# Nanobody substitutions against a bacterial heme oxygenase

The starting design is a 118-residue nanobody (VHH) modelled against the staphylobilin-producing heme oxygenase, which it meets with all three CDR loops and part of its framework. The structures and binding changes described here are computed predictions, unconfirmed by measurement.

Target: MYLTINRFKVRPGQEAAFEEIWQNRESKLPDMDGFVEFHLFRGATTEEATIYLSHTLWRDKAAFDGWAKSQNFRGSHKGVRDHGTIYLGPPELEIYDSVQRISAKG

Starting design: EVQLVESGGGLVQPGRSLTLSCAASGFTGIVFSVGWYRQAPGKQRELVAAIYFDIIMYADSVKGRFTISRDNAKNSIYLQMNSLRPEDTALYYCAAIEVKGYRLIKYWGQGTQVTVSS

In silico complex, binder last:
Amino acid sequence: MYLTINRFKVRPGQEAAFEEIWQNRESKLPDMDGFVEFHLFRGATTEEATIYLSHTLWRDKAAFDGWAKSQNFRGSHKGVRDHGTIYLGPPELEIYDSVQRISAKG
Amino acid sequence: EVQLVESGGGLVQPGRSLTLSCAASGFTGIVFSVGWYRQAPGKQRELVAAIYFDIIMYADSVKGRFTISRDNAKNSIYLQMNSLRPEDTALYYCAAIEVKGYRLIKYWGQGTQVTVSS
């Protein structure tokens, strides 16, 4: 499995605005081949930032590549919103391969 | 070979406008983000504007004055700079992050100088 994590630094006091944007967006992820799961996690709040992690799990690298290409092909910049008052900078991307997975009993 | 080539810098008076262009080529992986950074003499390089898929981010100091855009057909990234101020004087860099499997590769252009002075 191929895991992508985006780390967002959100300005203190902008947490509700950030969450509203993400919760109200229409996600195409459920329709993508090889999409497994998505979580948006809210982390610690400091004087400098509130940290959020988007956690997106894909079956493999090819599934992620397919999604990423579809976003670039669509011209994802169409109707791109100005989020400068919410974010302290661009997200930091981290990439992982799954080496162990344990699930709750069904 | 990945190349980022900036153009459009120059000397301008305060209150005027410039458009910076970045011609991008040679990517074989997924372009995760593109952006503009600047470095004034004696200062650290700082973000000006970035595009991460459908999200745009601006530095507070340029919000409302600068607009980043991307033209995928021309493989170009633009920075429209309006209402320029002397504090915008800096070397402006185009940057991109490419994802190739499990590797993140950051590329920088050579920079284009913007000088705002009376």
């Amino acid at each position: 499995m191929y895991l992508t994590i985006n780390r967002f630094k959100v300005r203190p006091g902008q947490e509700a605005a950030f969450e509203e944007i993400w919760q109200n967006r229409e996600s195409k992820l459920p329709d993508m081949d090889g999409f497994v799961e998505f979580h948006l996690f809210r982390g610690a709040t400091t004087e400098e930032a509130t940290i959020y992690l988007s956690h997106t799990l894909w079956r493999d690298k090819a599934a992620f590549d397919g999604w990423a290409k579809s976003q670039n092909f669509r011209g994802s910049h169409k109707g791109v919103r100005d989020h400068g008052t919410i974010y302290l900078g661009p997200p930091e991307l981290e990439i992982y391969d799954s080496v162990q997975r344990i699930s709750a009993k069904g | 070979e990945v190349q980022l080539v900036e153009s459009g810098g120059g000397l301008v008076q305060p209150g005027r406008s410039l458009t910076l262009s970045c011609a991008a080529s040679g990517f074989t992986g997924i372009v995760f983000s593109v952006g503009w950074y600047r470095q004034a003499p004696g200062k650290q390089r700082e973000l000006v504007a970035a595009i991460y898929f459908d999200i745009i981010m601006y530095a507070d100091s340029v919000k409302g004055r600068f607009t980043i855009s991307r033209d995928n057909a021309k493989n170009s990234i633009y920075l429209q700079m309006n209402s320029l101020r002397p504090e915008d004087t800096a070397l402006y860099y185009c940057a991109a992050i490419e994802v190739k499997g499990y590797r993140l590769i950051k590329y920088w252009g050579q920079g284009t100088q913007v000088t705002v002075s009376s």

Numbering is sequential along each chain and follows no antibody scheme. In CDR1, I30 rests against the target helix carrying D65, A68 and K69. CDR2 reaches target F8 and the loop from Y87 to P91, while CDR3 lies along the target strand from L93 to D97. Framework D60 forms a salt bridge with target R11.

## Trial 1

Q: Would the M57Y variant be a stronger or a weaker candidate for binding the target?

A: Stronger, by prediction. In CDR2, methionine lies against target Y87, G89, P90 and P91, whereas tyrosine meets Y87, L88 and G89. Its flat ring may fit this loop better than a flexible chain does. The variant becomes the running best.

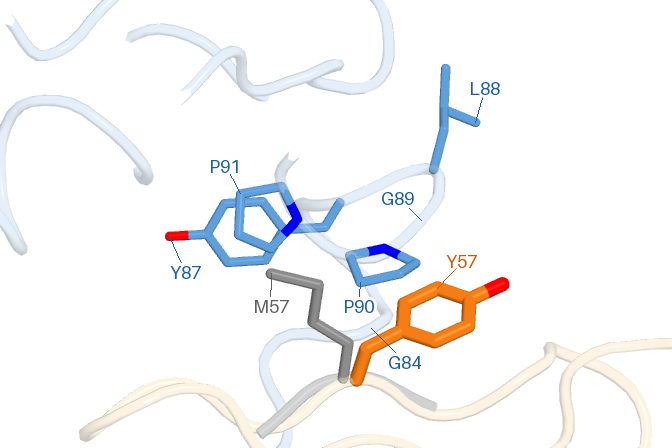
M57Y beside target Y87 to P91, with the old side chain gray, the new one orange and target residues blue. Only one of the repeated predictions is pictured each time, with dashes for its possible hydrogen bonds; the text goes by what most predictions agree on, which may be fewer bonds.

## Trial 2

Q: Is binding to the target preserved in the Y52M variant?

A: Yes, predicted binding is essentially preserved. Both side chains at this CDR2 position touch target P90 and P91, suggesting that these prolines need no aromatic partner here. The running best keeps Y52.

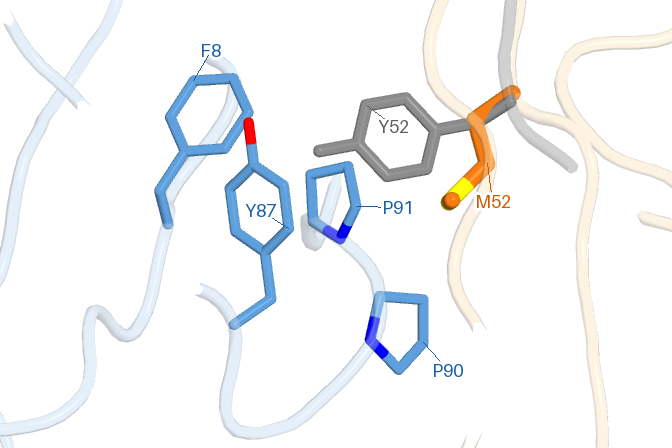
Y52M with target F8, Y87, P90 and P91.

## Trial 3

Q: For binding to the target, is the D54E variant an upgrade or a downgrade?

A: Neither; the prediction is a sideways move. Aspartate in CDR2 already touches target R74, and the longer glutamate adds a salt bridge to it. Binder Y58 meanwhile loses target D82, possibly offsetting any gain. D54 stays.

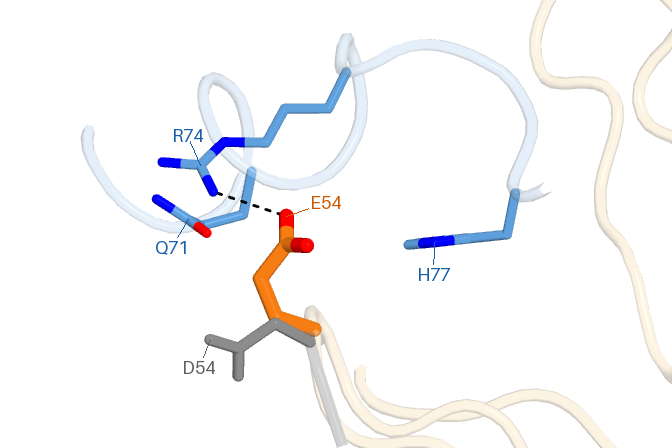
D54E with target Q71, R74 and H77.

## Trial 4

Q: Would the Y102R variant outcompete the running best for the target?

A: Plausibly not; they look evenly matched as modelled. In CDR3, arginine keeps contact with target I95, Y96 and D97, loses Y2, and replaces the hydrogen bond to D97 with a salt bridge. Charge pairing seems to offer no net advantage, and the substitution is dropped.

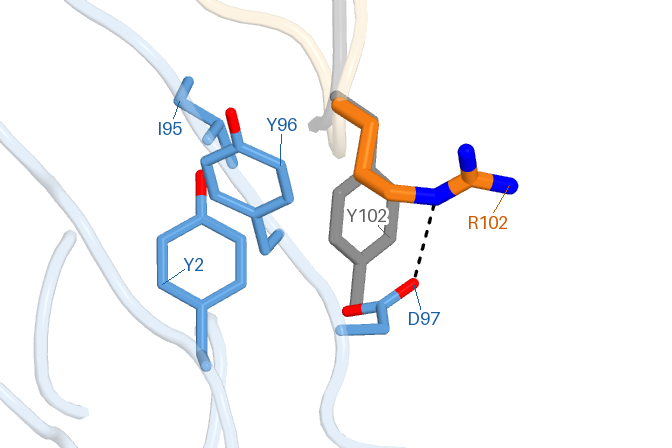
Y102R with target Y2, I95, Y96 and D97.

## Trial 5

Q: Would the I55L variant be a stronger or a weaker candidate for binding?

A: Neither; it is predicted to be equivalent. Isoleucine in CDR2 sits against target F8 and Y87, while its isomer leucine meets H83 instead. The exchange of ring partners appears even, and I55 remains.

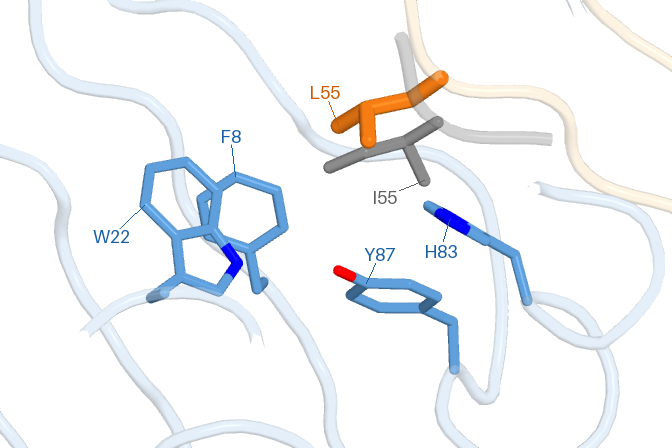
I55L with target F8, W22, H83 and Y87.

## Trial 6

Q: Is binding to the target preserved in the Y102I variant?

A: Preserved and improved, by prediction. Isoleucine gives up target Y2 and the hydrogen bond to D97 but still covers I95, Y96 and D97. Elsewhere, binder I55 gains target P91, and binder Y57 gains target P90. A compact hydrophobic side chain may suit this strand better than tyrosine or arginine. The running best is now M57Y+Y102I.

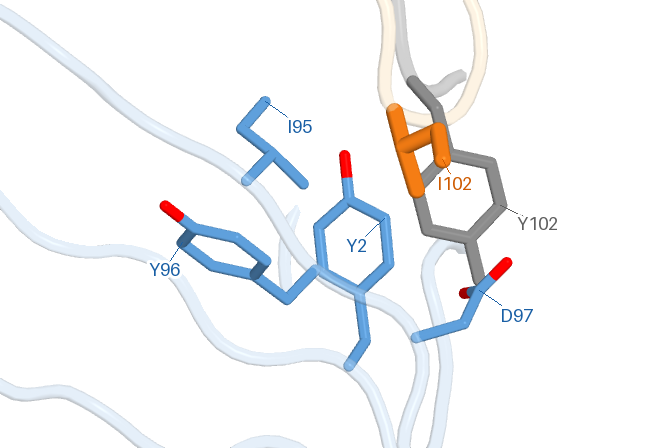
Y102I with target Y2, I95, Y96 and D97.

## Trial 7

Q: For binding to the target, is G101Y an upgrade or a downgrade?

A: Neither, as computed. This CDR3 position keeps its backbone hydrogen bond to target Y2, and tyrosine adds packing and a hydrogen bond with D97. Again, a polar bond to D97 brings no evident benefit. G101 stays.

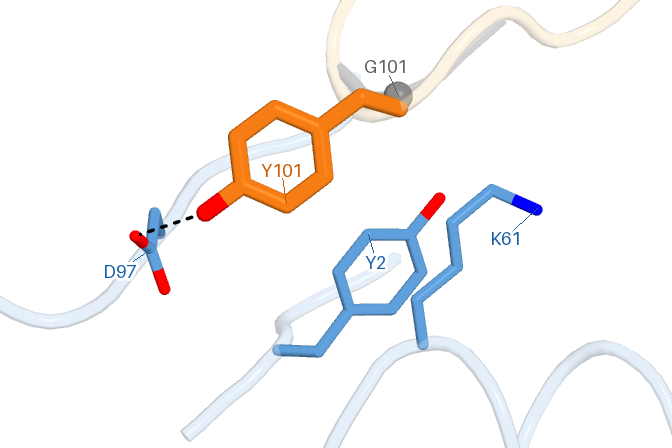
G101Y with target Y2, K61 and D97.

## Trial 8

Q: Would the V31L variant outcompete the running best for the target?

A: No, it is expected to lose. Valine and leucine at this CDR1 position both only graze target N72, so the contacts do not explain the decline. V31 is retained.

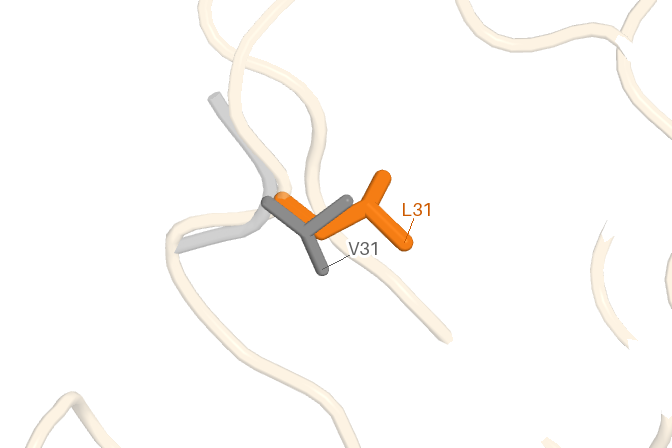
V31L, with no target residue close enough to be drawn.

## Trial 9

Q: Would the L104Y variant be a stronger or a weaker candidate for binding?

A: Far weaker, by prediction. Leucine in CDR3 nestles against target L93, which tyrosine hardly reaches. Binder I55 also loses target Y87 and P91, and binder Y57 loses target P90, although contacts appear with target F64, W22 and D82. The larger ring may fit poorly and shift the wider interface. L104 stays.

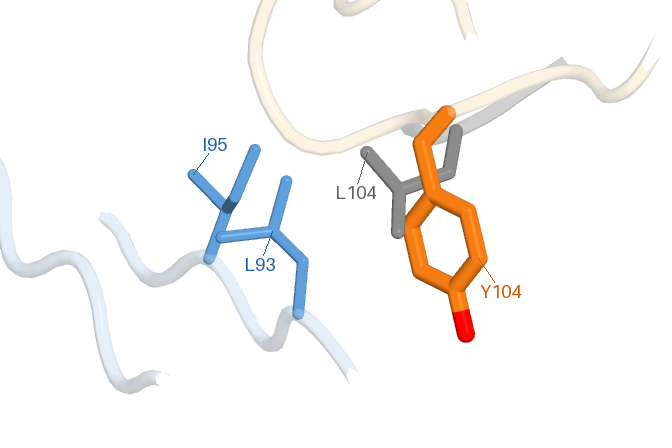
L104Y with target L93 and I95.

## Trial 10

Q: Is binding to the target preserved in the D54Q variant?

A: Yes, modelled binding is essentially preserved. In the running best, aspartate only brushes target R81 and H83. Glutamine hydrogen-bonds to target Q71, while binder I55 loses target P91. As with glutamate, a new polar bond seems to bring no net gain, so D54 remains.

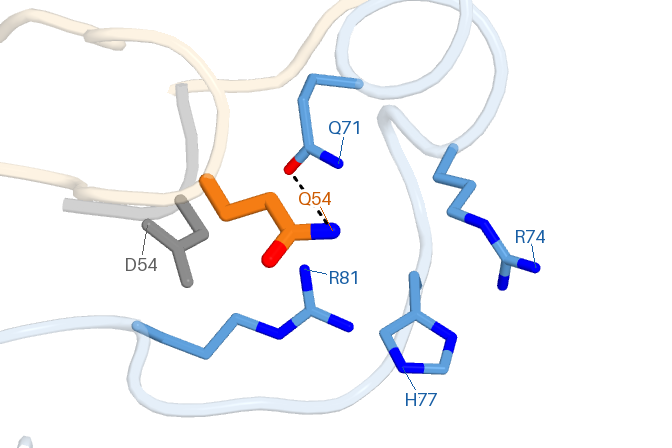
D54Q with target Q71, R74, H77 and R81.

## Trial 11

Q: For binding to the target, is L104I an upgrade or a downgrade?

A: A predicted downgrade. Isoleucine keeps target L93 and adds E94 and I95. Binder Y58 gains target D82, but binder I55 loses target P91. Together with L104Y, this suggests that leucine's shape matters more than wider contact. L104 is retained.

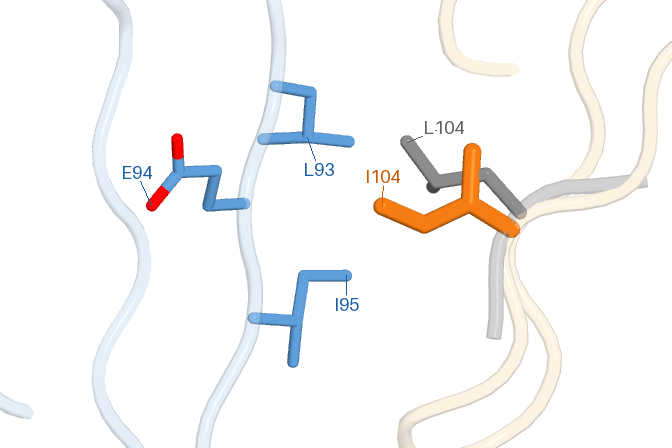
L104I with target L93, E94 and I95.

## Trial 12

Q: Would the I102S variant outcompete the running best for the target?

A: No, it is predicted to lose. Serine hydrogen-bonds to target D97 but surrenders isoleucine's packing along I95, Y96 and D97. Covering this strand is probably worth more than a bond that water can also supply. I102 stays.

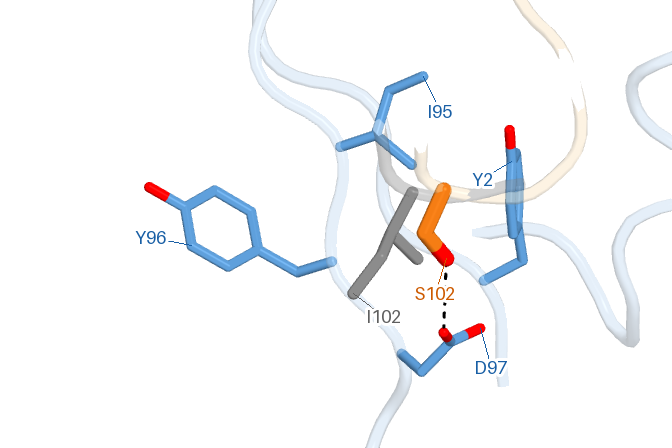
I102S with target Y2, I95, Y96 and D97.

## Trial 13

Q: Would the Y52S variant be a stronger or a weaker candidate for binding?

A: Stronger, as computed. In the running best, tyrosine touches target P91 and hydrogen-bonds to N6. Serine keeps only P91, while binder F32 also reaches that proline and binder Y58 regains target D82. Since the fairly large methionine makes little difference, a small residue may let its neighbours settle closer. Y52S joins the running best.

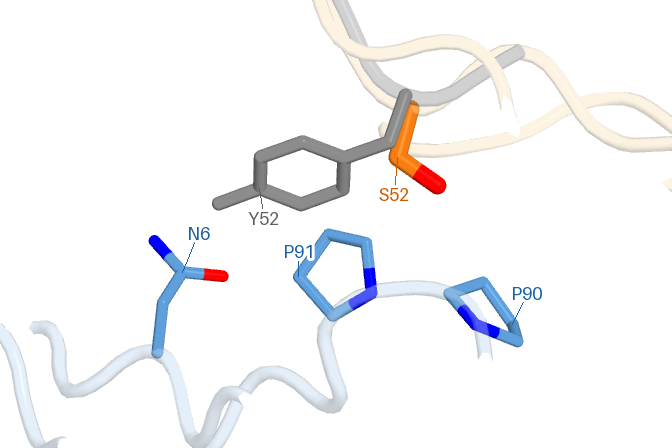
Y52S with target N6, P90 and P91.

## Trial 14

Q: Is binding to the target preserved in the F32Y variant?

A: Yes, it is expected to be essentially preserved. Phenylalanine in CDR1 leans on target P91 and L93. Tyrosine keeps L93 and hydrogen-bonds to target N6 and the P91 backbone, perhaps just repaying the cost of removing water from its hydroxyl. F32 remains.

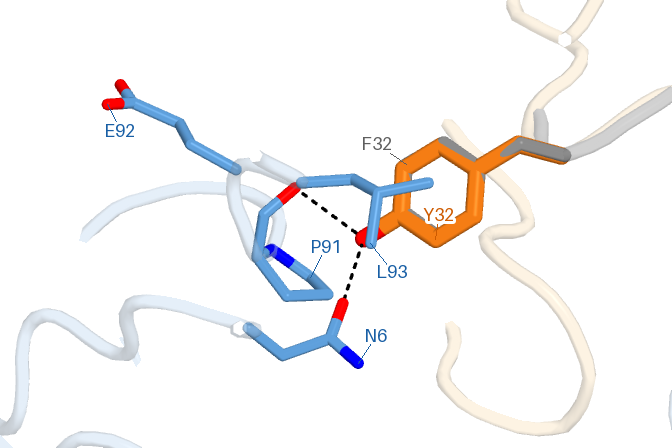
F32Y with target N6, P91, E92 and L93.

## Trial 15

Q: For binding to the target, is I30D an upgrade or a downgrade?

A: Neither; it is a predicted sideways move. Aspartate keeps isoleucine's contacts with target D65 and A68, loses K69, and brings a like charge near D65. The contacts do not explain why this is tolerated. I30 stays.

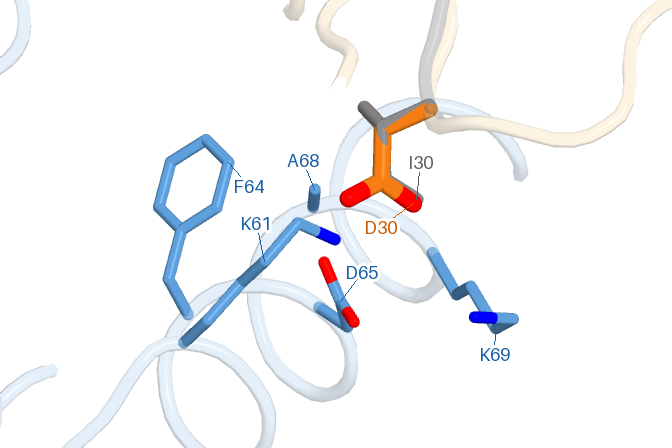
I30D with target D65, A68 and K69.

## Trial 16

Q: Would the F53W variant outcompete the running best for the target?

A: Plausibly not; they are predicted to be evenly matched. Phenylalanine in CDR2 meets target F64, A68 and Q71. Tryptophan meets target F64, W67, F73 and L93 and hydrogen-bonds to N6, but binder N72 loses its hydrogen bond to the backbone of target N72. These changes may cancel, and F53 is retained.

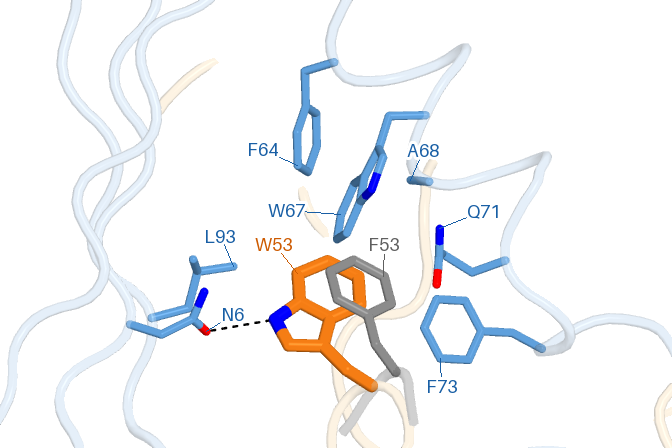
F53W with target N6, F64, W67, A68, Q71, F73 and L93.

## What this target wants

The overall best is Y52S+M57Y+Y102I, predicted to bind far better than the starting design, with a confidently modelled interface.

Final design: EVQLVESGGGLVQPGRSLTLSCAASGFTGIVFSVGWYRQAPGKQRELVAAISFDIIYYADSVKGRFTISRDNAKNSIYLQMNSLRPEDTALYYCAAIEVKGIRLIKYWGQGTQVTVSS

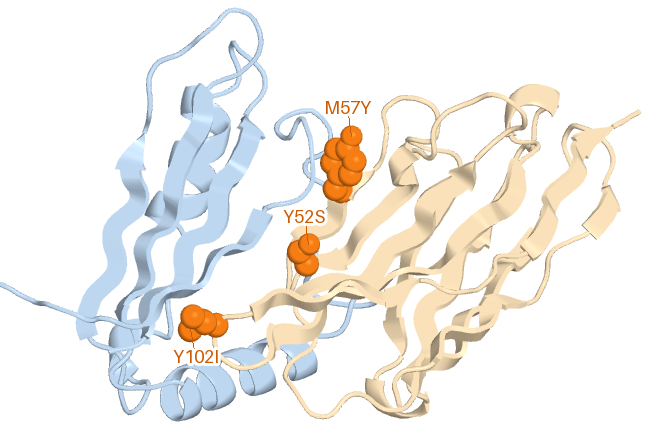
The final complex, with the target pale blue, the binder pale orange and the side chains of Y52S+M57Y+Y102I as orange spheres.

Along the target strand from L93 to D97, the predictions favor aliphatic side chains of particular shapes: isoleucine at binder position 102 and leucine at 104. At the target loop from Y87 to P91, they favor tyrosine at binder position 57 and a small serine at 52. Binder F32, F53 and I55 supply further hydrophobic contact and tolerate the similar residues tried.

The predictions argue against tyrosine or isoleucine at binder position 104, serine at 102 and leucine at 31. Added hydrogen bonds or salt bridges do not reliably improve predicted binding, so close fit appears to be the better guide.